Target, a phi13-family phage major tail protein from Ruminococcus: MSNTTTYRQEKDRIALGSVDVYVTEWTGTAISDIPEDATLEVDANLIGRTKEGAEFEYQTNYFSVKSDDGKASRNEMTDDNGYMSYGMITWNGDTISKLIETASATVSGTGATAKRRTLIGGVANANGKTYLFRAVHKDKVKGDVRYTMIGKNINGFAASYRPGQPTTITPRIQAEPFSDGHLLIIDEDNIDAGA

Starting design, an 86-residue minibinder: SAERSQRAYQEYVRLWEERKEALQERSHRELDRKLREFERKYAGVSEEEYERRYERLLDRQFAKMRRDFAQFKRDMDEEFRRLMRQ

Folding the sequences together gives this model.
């Protein structure tokens, strides 16, 4: 009796719509360590608002075995991965310091003379940190939807200071599991109001 | 330096994809090999014993695959940090 084996990767996409994106350092382990919404969703943590929406991509790997007589089969998921893409986010030096491991930003001066300096790179400046990402889709009718994950940005950035062109980043966050293995949390407010 | 960081991110993504595909291919080939060896070894046993041993083999192999993919993720986390240091 011989067997047929195959593997395949599945990709599923969840469109999140336009979202406000908040980021803070993650020092927890379990879902219960996530800060309260009011603590997390403050201007200091806001890195931007998406112009073209955000998307969560869920990838799974399956291996299948089927006997030649068709009586026995197994189809097993052996791995999964999650990625959050926020599309184009208009950036500044403060938001970059939360997306690039070696980045830091400082402000000097006050008022009209304030200047921001963003430093990127250097071995001693790599922070090795995981970040908590909170995306909020606001909806006055159906209620807000919150998406929460931990992970790290795996895209770099390119900045353009050309006339008439916005300077943008397209973050792609590679999910790390919470202690129980979950990759994405979706919290829906007011689930009865839109029905 | 910004250009160096951008190249490091791109290299990480390339390595992730390349190494994950290689792991998938190795895992597939190993499963095929184990199944062929199993078929030769147990060709003469009762159908009930064959099916029982077959399920145990698959249980062991899928558990190994899950461990291998989990280790791959940990190795790539270390690789990410290494690449960002350069």
């Amino acid at each position: 009796m011989s067997n047929t084996t195959t593997y395949r990767q599945e990709k599923d996409r969840i469109a999140l719509g336009s979202v406000d994106v908040y980021v803070t350092e993650w020092t927890g382990t379990a879902i219960s360590d996530i800060p309260e919404d009011a603590t997390l969703e403050v201007d200091a943590n806001l890195i931007g608002r998406t112009k073209e929406g955000a998307e969560f991509e869920y990838q799974t790997n399956y291996f299948s075995v089927k006997s030649d007589d068709g009586k026995a089969s197994r189809n097993e998921m052996t791995d999964d991965n999650g990625y959050m893409s926020y599309g184009m986010i208009t950036w500044n030096g403060d938001t970059i310091s939360k997306l690039i491991e070696t980045a830091s930003a400082t402000v000097s001066g006050t008022g009209a003379t304030a200047k921001r300096r963003t430093l990127i790179g250097g071995v001693a400046n790599a922070n090795g940190k995981t970040y908590l990402f909170r995306a909020v889709h606001k909806d006055k009718v159906k209620g807000d939807v919150r998406y929460t994950m931990i992970g790290k940005n795996i895209n770099g950035f390119a900045a353009s200071y050309r006339p008439g062109q916005p300077t943008t980043i397209t973050p792609r966050i590679q999910a790390e599991p919470f202690s129980d293995g979950h990759l994405l949390i979706i919290d829906e407010d007011n689930i009865d109001a839109g029905a | 330096s910004a250009e160096r960081s951008q190249r490091a991110y791109q290299e990480y993504v390339r390595l992730w994809e390349e190494r994950k595909e290689a792991l998938q291919e190795r895992s597939h080939r190993e499963l095929d090999r184990k199944l062929r060896e199993f078929e030769r070894k147990y060709a003469g046993v009762s159908e009930e014993e064959y099916e029982r041993r077959y399920e145990r083999l698959l249980d062991r192999q899928f558990a190994k695959m899950r461990r291998d993919f989990a280790q791959f993720k940990r190795d790539m986390d270390e690789e990410f940090r290494r690449l960002m240091r350069q």

The binder laid two helices across a site made mostly of strands and loops. It took in the target's N-terminal segment, the strands running from Phe63 to Asn81, and a patch around Lys152 and Ile154. All structures and binding changes below were computed, and none was confirmed by measurement.

## Candidate 1: Phe69→Tyr

In silico, the affinity of the Phe69→Tyr variant fell far below that of the starting design, the first incumbent. Phe69, on helix 2, had rested against the target's Phe63, Thr78 and Asp79. The variant had no reliable pose, so it is only an inference that this spot could not accommodate an added hydroxyl.

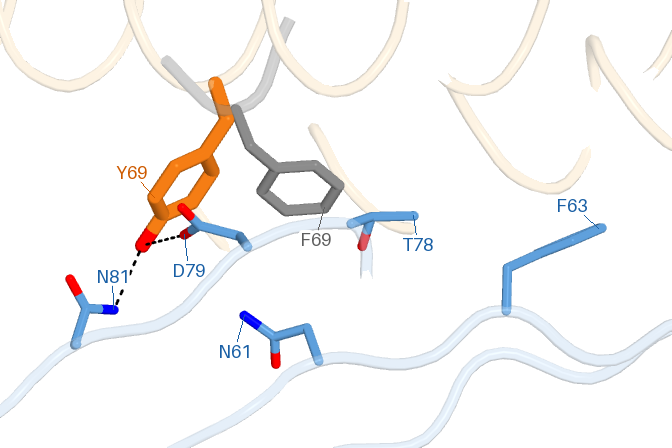
Phe69→Tyr near target Phe63, Thr78 and Asp79, with the old side chain gray, the new one orange and target residues blue. Each close-up shows one of several predicted models, with close polar atoms joined by dashes; the description keeps to bonds found in a majority of the models.

## Candidate 2: Phe80→Tyr

Were the binder to take on Phe80→Tyr, the predicted result would be improved binding. This helix 2 ring stayed against target Lys152 and added a hydrogen bond to the backbone of target Asn153. Here the hydroxyl had a partner, which probably explains the gain. The variant became the incumbent.

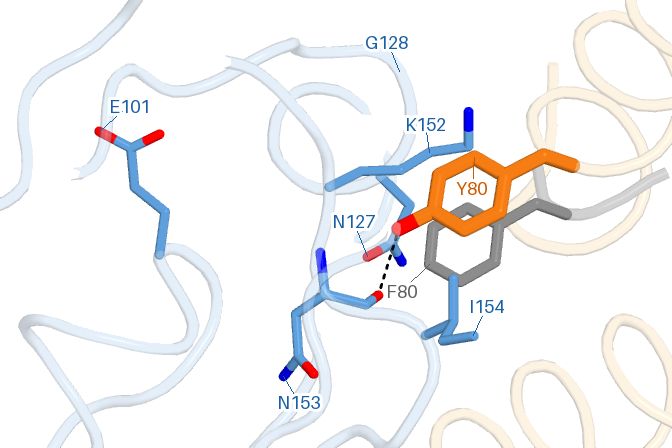
Phe80→Tyr beside target Lys152, Asn153 and Ile154.

## Candidate 3: Arg66→Phe

In the Arg66→Phe variant, the modelled interaction was greatly weakened, and no dependable pose emerged. From helix 2, Arg66 had made a salt bridge to the target's Glu76, hydrogen-bonded to its Met77 backbone and leaned on its Thr78. A phenyl ring can supply neither polar interaction, a likely reason for the loss.

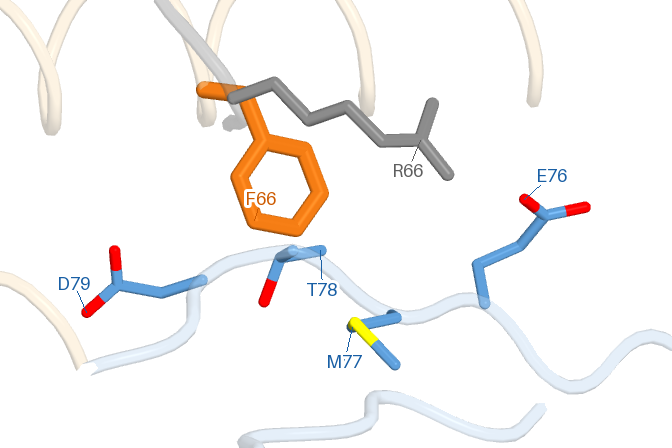
Arg66→Phe overlaid on the earlier pose, with target Glu76, Met77 and Thr78.

## Candidate 4: Trp16→Gln and Phe62→Asn

Trp16→Gln with Phe62→Asn left a far weaker predicted binder that could not be placed with confidence. Trp16 on helix 1 had touched target Gln174, while Phe62 on helix 2 had covered target Phe63, Arg74 and Glu76. Smaller amides presumably gave up that packing, though neither mutation can be blamed alone.

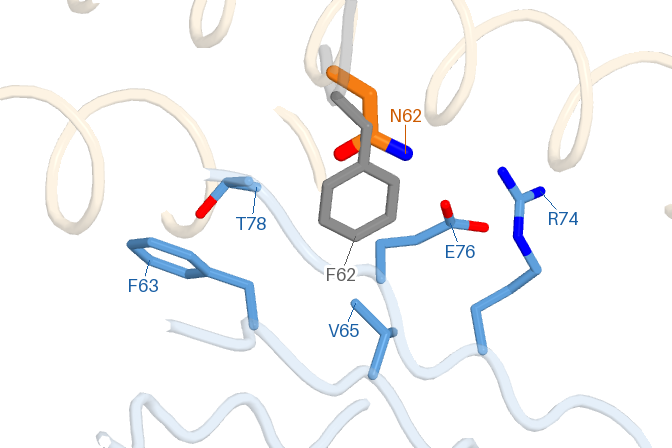
Phe62→Asn overlaid on the earlier pose, with target Phe63, Arg74 and Glu76.

## Candidate 5: Tyr80→Glu

Tyr80→Glu was flagged in the predictions as much looser than the incumbent. Glutamate kept neither the packing against target Lys152 nor the bond to target Asn153, and binder Tyr9 and Tyr12 lost contacts too. A negative charge was apparently no substitute for the ring, even near a lysine.

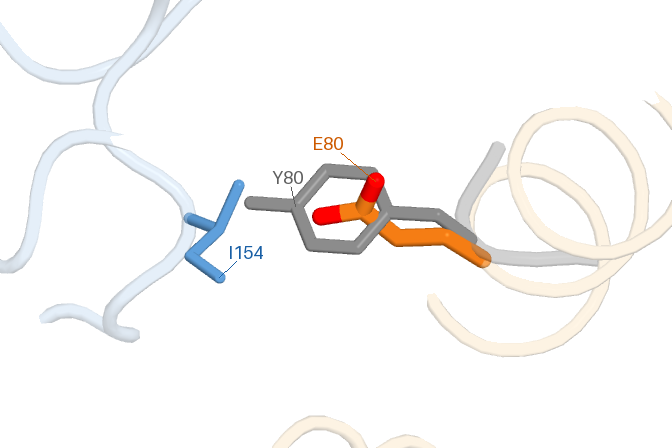
Tyr80→Glu near target Ile154, with the old binder laid onto the new pose.

## Candidate 6: Arg85→Met

The computed affinity of the Arg85→Met variant was on par with the incumbent's. Arg85, at the end of helix 2, had no lasting partner, whereas methionine reached target Asn127. That peripheral contact seemed to be worth little, and the mutation was not kept.

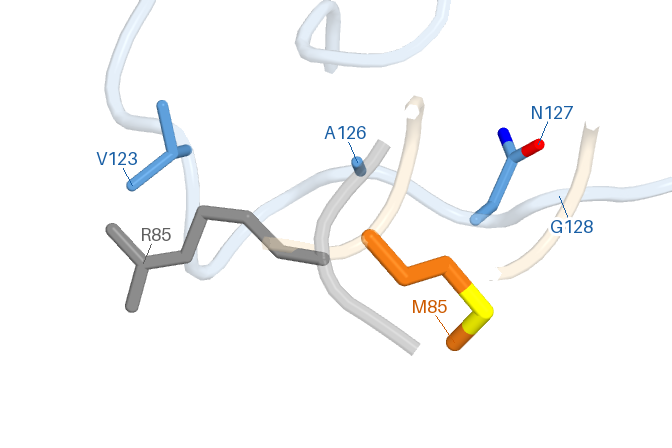
Arg85→Met near target Val123, Ala126 and Asn127.

## Candidate 7: Ser27→Glu

Taking on Ser27→Glu was predicted to bring a large loss of binding. The small helix 1 serine had sat against target Phe63, and the variant gave no trustworthy pose. A longer, charged side chain may have crowded that hydrophobic ring or been costly to bury beside it.

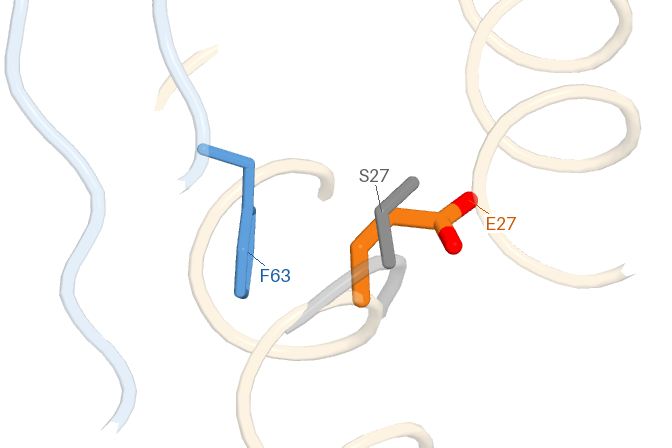
Ser27→Glu beside target Phe63.

## Candidate 8: Tyr80→Asp

With Tyr80→Asp, the computed interaction was sharply weakened. Aspartate made no persistent contact where tyrosine had engaged target Lys152 and Asn153, and binder Tyr12 again lost its packing against target Ile154. Both acids had now fared badly, suggesting that this position needed aromatic bulk.

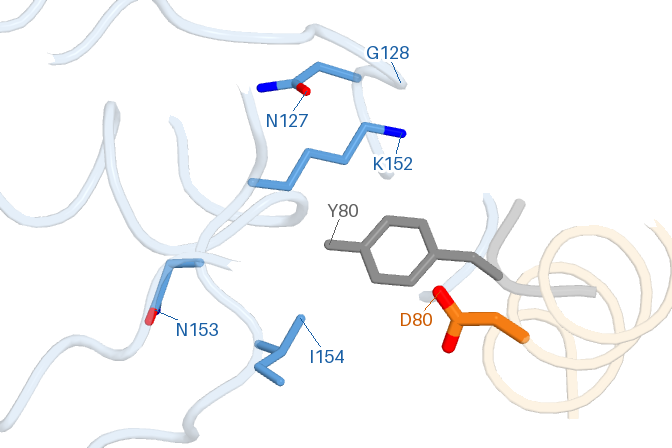
Tyr80→Asp near target Lys152, Asn153 and Ile154.

## Candidate 9: Glu47→Leu

Glu47→Leu left an about equally good binder in the model. Neither side chain held a steady contact with the target from this spot early in helix 2, which may be why removing the charge mattered little. The incumbent stayed.

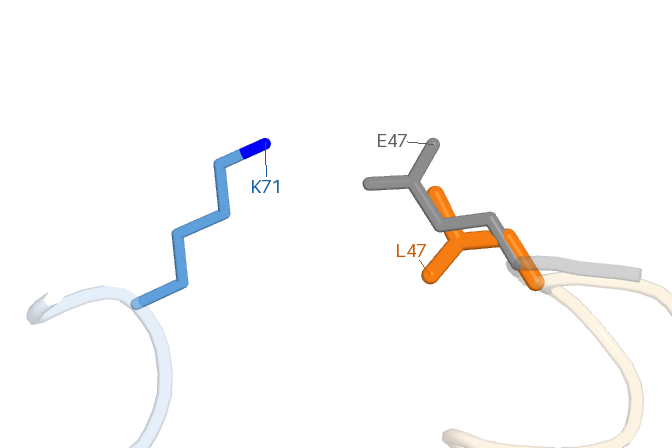
Glu47→Leu with target Lys71.

## Candidate 10: Trp16→Leu and Met84→Gln

Trp16→Leu with Met84→Gln was predicted to bind far more loosely, with no convincing pose. Trp16 had lain against target Gln174, while Met84, late in helix 2, only grazed target Val123 and Asn127. Losing the broad indole ring is the likelier cause, but the two mutations were not separated.

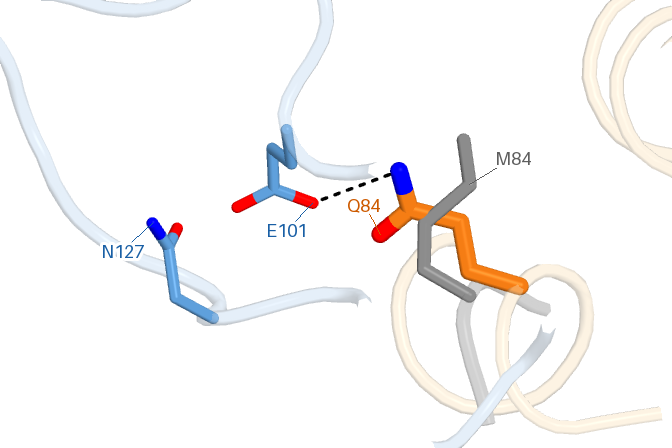
Met84→Gln near target Glu101 and Asn127.

## Candidate 11: Glu39→Val and Tyr80→Glu

In silico, affinity with Glu39→Val and Tyr80→Glu declined steeply. Valine on helix 1 kept a contact with target Met1 but lost the hydrogen bond to target Asn3, and Glu80 merely brushed target Ile154. Tyr80→Glu had been very damaging alone, so the valine's own effect remained unclear.

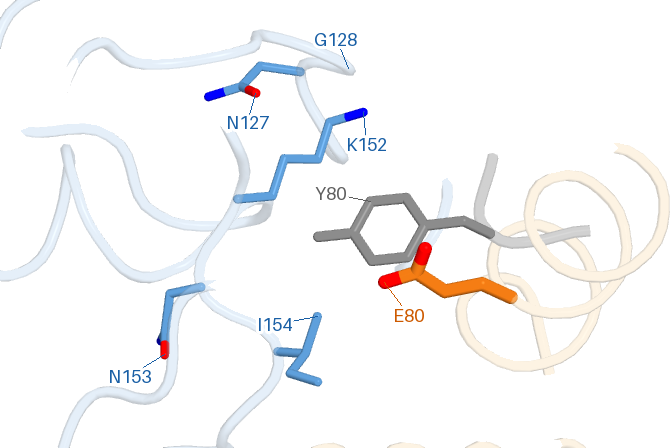
Tyr80→Glu near target Lys152, Asn153 and Ile154.

## Candidate 12: Asp77→Lys

Were the binder to carry Asp77→Lys, the expected result would be a severe loss of binding. Asp77 on helix 2 had paired with target Lys152 while sitting near the like-charged target Glu176. Lysine bridged to Glu176 instead, and binder Tyr9, Val13 and Trp16 each lost packing. The original pairing may have helped seat this end of the binder.

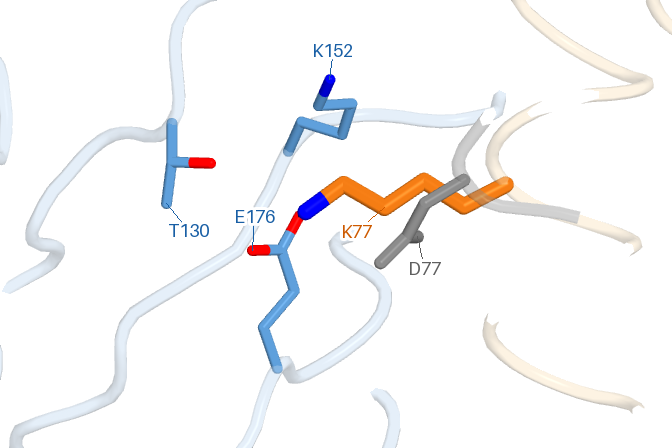
Asp77→Lys with target Lys152 and Glu176.

## Candidate 13: Lys20→His

In the Lys20→His variant, the predicted interaction was strengthened. On helix 1, a salt bridge to target Asp79 became a hydrogen bond, while binder Tyr9 and Met84 picked up contacts with target Glu101. Histidine is less flexible than lysine and may have cost less to hold in place, although the contacts do not settle the cause. His20 joined Tyr80 in the incumbent.

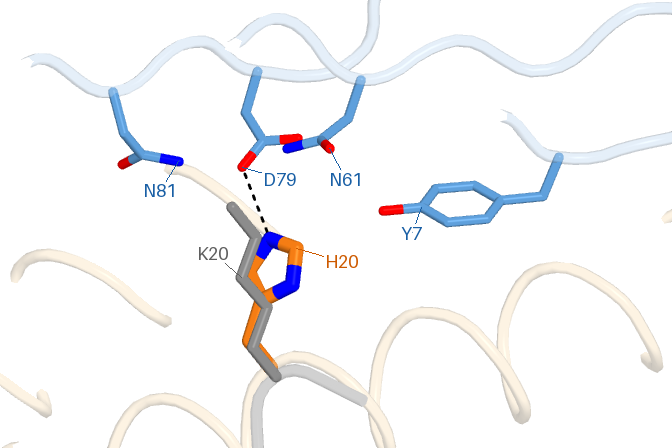
Lys20→His near target Tyr7, Asn61, Asp79 and Asn81.

## Candidate 14: Gln24→Leu and Tyr54→Lys

Gln24→Leu with Tyr54→Lys made a stronger predicted binder. On helix 1, leucine kept glutamine's contact with the target's Tyr7 and also reached its Asn61 and Phe63, a plausible fit for a nonpolar side chain among rings. On helix 2, lysine retained a hydrogen bond to target Asn3 but gave up tyrosine's packing against target Met1, Asn3 and Ala72. Neither mutation was tried alone, so the credit belongs to the pair, and both were carried forward.

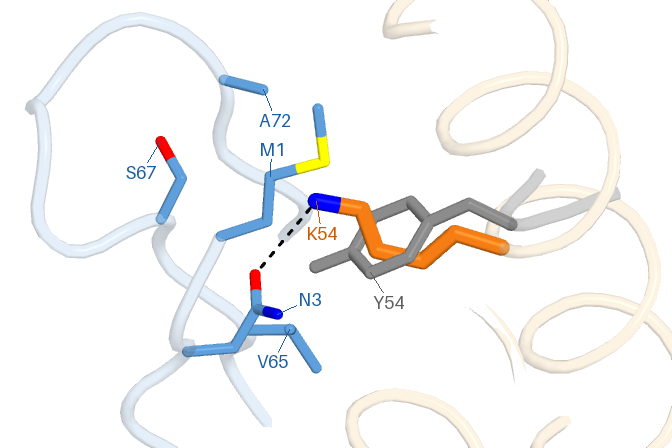
Tyr54→Lys near target Met1, Asn3 and Ala72.

## Candidate 15: Arg85→Leu

Arg85→Leu came out as probably indistinguishable from the incumbent in modelled binding. Leucine settled against target Ala126, which arginine had only skimmed, while binder Arg36 lost its bond to the backbone of target Asn3. As with methionine, extra packing here brought no evident benefit, and Arg85 stayed.

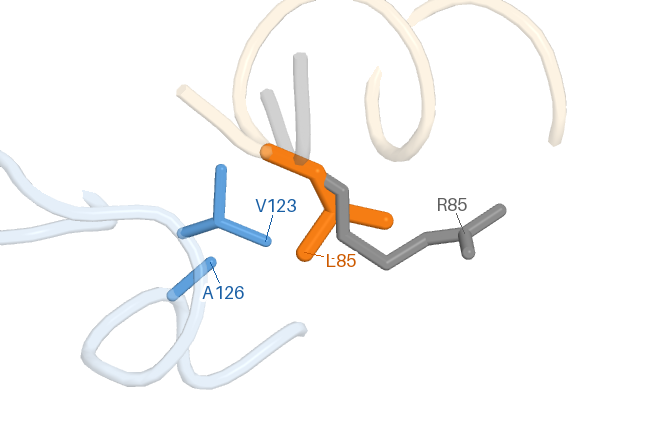
Arg85→Leu beside target Val123 and Ala126.

## Candidate 16: Tyr9→Gln and Trp16→Lys

The computed affinity with Tyr9→Gln and Trp16→Lys dropped far below the incumbent's, and the pose became uncertain. On helix 1, Tyr9 had lain along target Asn153, Ile154 and Gly156, and Trp16 against target Asn81. Removing both rings probably stripped away too much packing, though their shares are unknown.

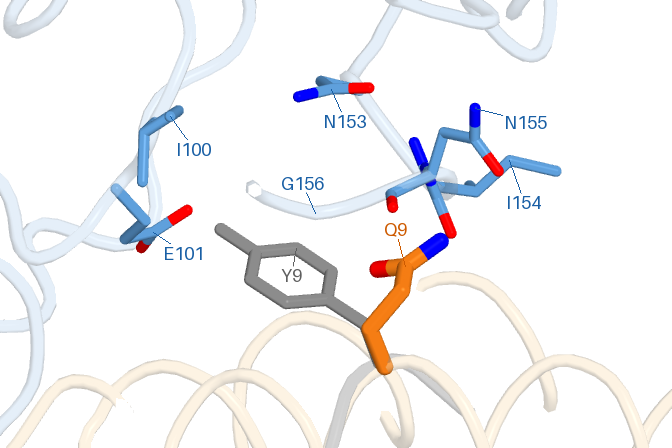
Tyr9→Gln overlaid on the earlier pose, with target Asn153, Ile154 and Gly156.

## Candidate 17: Ser5→Ile and Arg53→Leu

Adopting Ser5→Ile and Arg53→Leu was predicted to bring essentially no change in binding. Early in helix 1, isoleucine met target Ile100, Ile120 and Gly121, where serine had no stable contact. Position 53 on helix 2 stayed unengaged. Binder Gln6 lost a hydrogen bond to the backbone of target Asn155, perhaps offsetting the new packing. Neither mutation was kept.

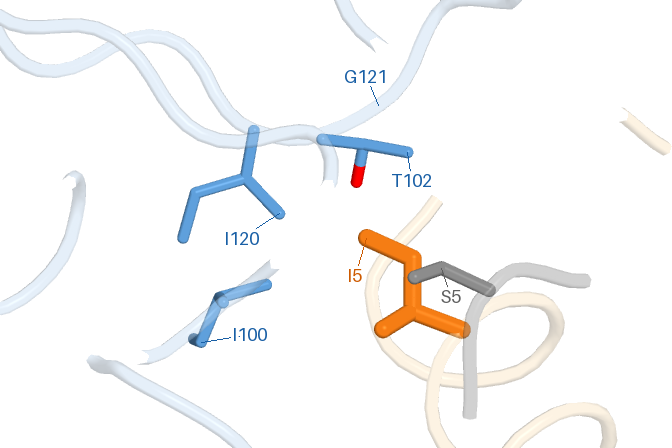
Ser5→Ile near target Ile100, Ile120 and Gly121.

## Candidate 18: Tyr50→Phe

In the Tyr50→Phe variant, the modelled interaction was preserved. The helix 2 ring still rested on target Met1 but lost its hydrogen bonds to that residue's backbone and to target Asn3. Bonds to a potentially mobile chain end may contribute little. The incumbent kept Tyr50.

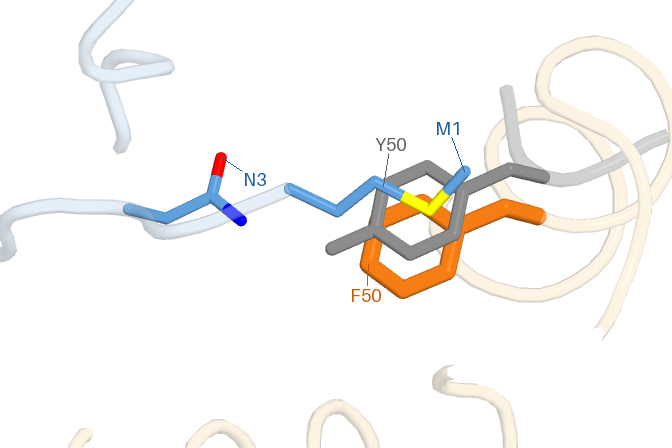
Tyr50→Phe beside target Met1 and Asn3.

## The resulting design

Candidate 14 was the best overall, carrying Lys20→His, Gln24→Leu, Tyr54→Lys and Phe80→Tyr. Its predicted binding ranked far above the starting design's, and its interface was modelled with confidence.

Final sequence: SAERSQRAYQEYVRLWEERHEALLERSHRELDRKLREFERKYAGVSEEEYERRKERLLDRQFAKMRRDFAQFKRDMDEEYRRLMRQ

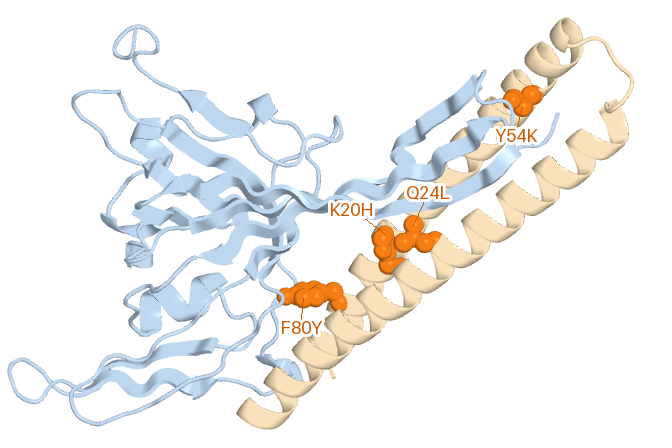
The final complex, with the target pale blue, the binder pale orange and the side chains that differ from the start as orange spheres.

## What this target wants

The predictions favored an aromatic ring at binder position 80, preferably tyrosine, which can lie against target Lys152 and bond to the neighboring backbone. They also favored binder Asp77 opposite that lysine, Arg66 opposite target Glu76, and histidine over lysine at position 20, facing target Asp79.

Around target Phe63, the preferred binder residues were small or nonpolar: Ser27, Phe69 and Leu24, the last tested only alongside Lys54. The binder's Tyr9, Trp16 and Phe62 also looked worth keeping as large aromatics, although that evidence came entirely from paired mutations.

The changes to avoid, by these predictions, were acids at binder position 80, glutamate at 27, a hydroxyl on Phe69, phenylalanine at 66 and a charge reversal at 77. Hydrophobic replacements at positions 5, 47, 53 and 85, like removal of the Tyr50 hydroxyl, were tolerated but offered no clear predicted gain.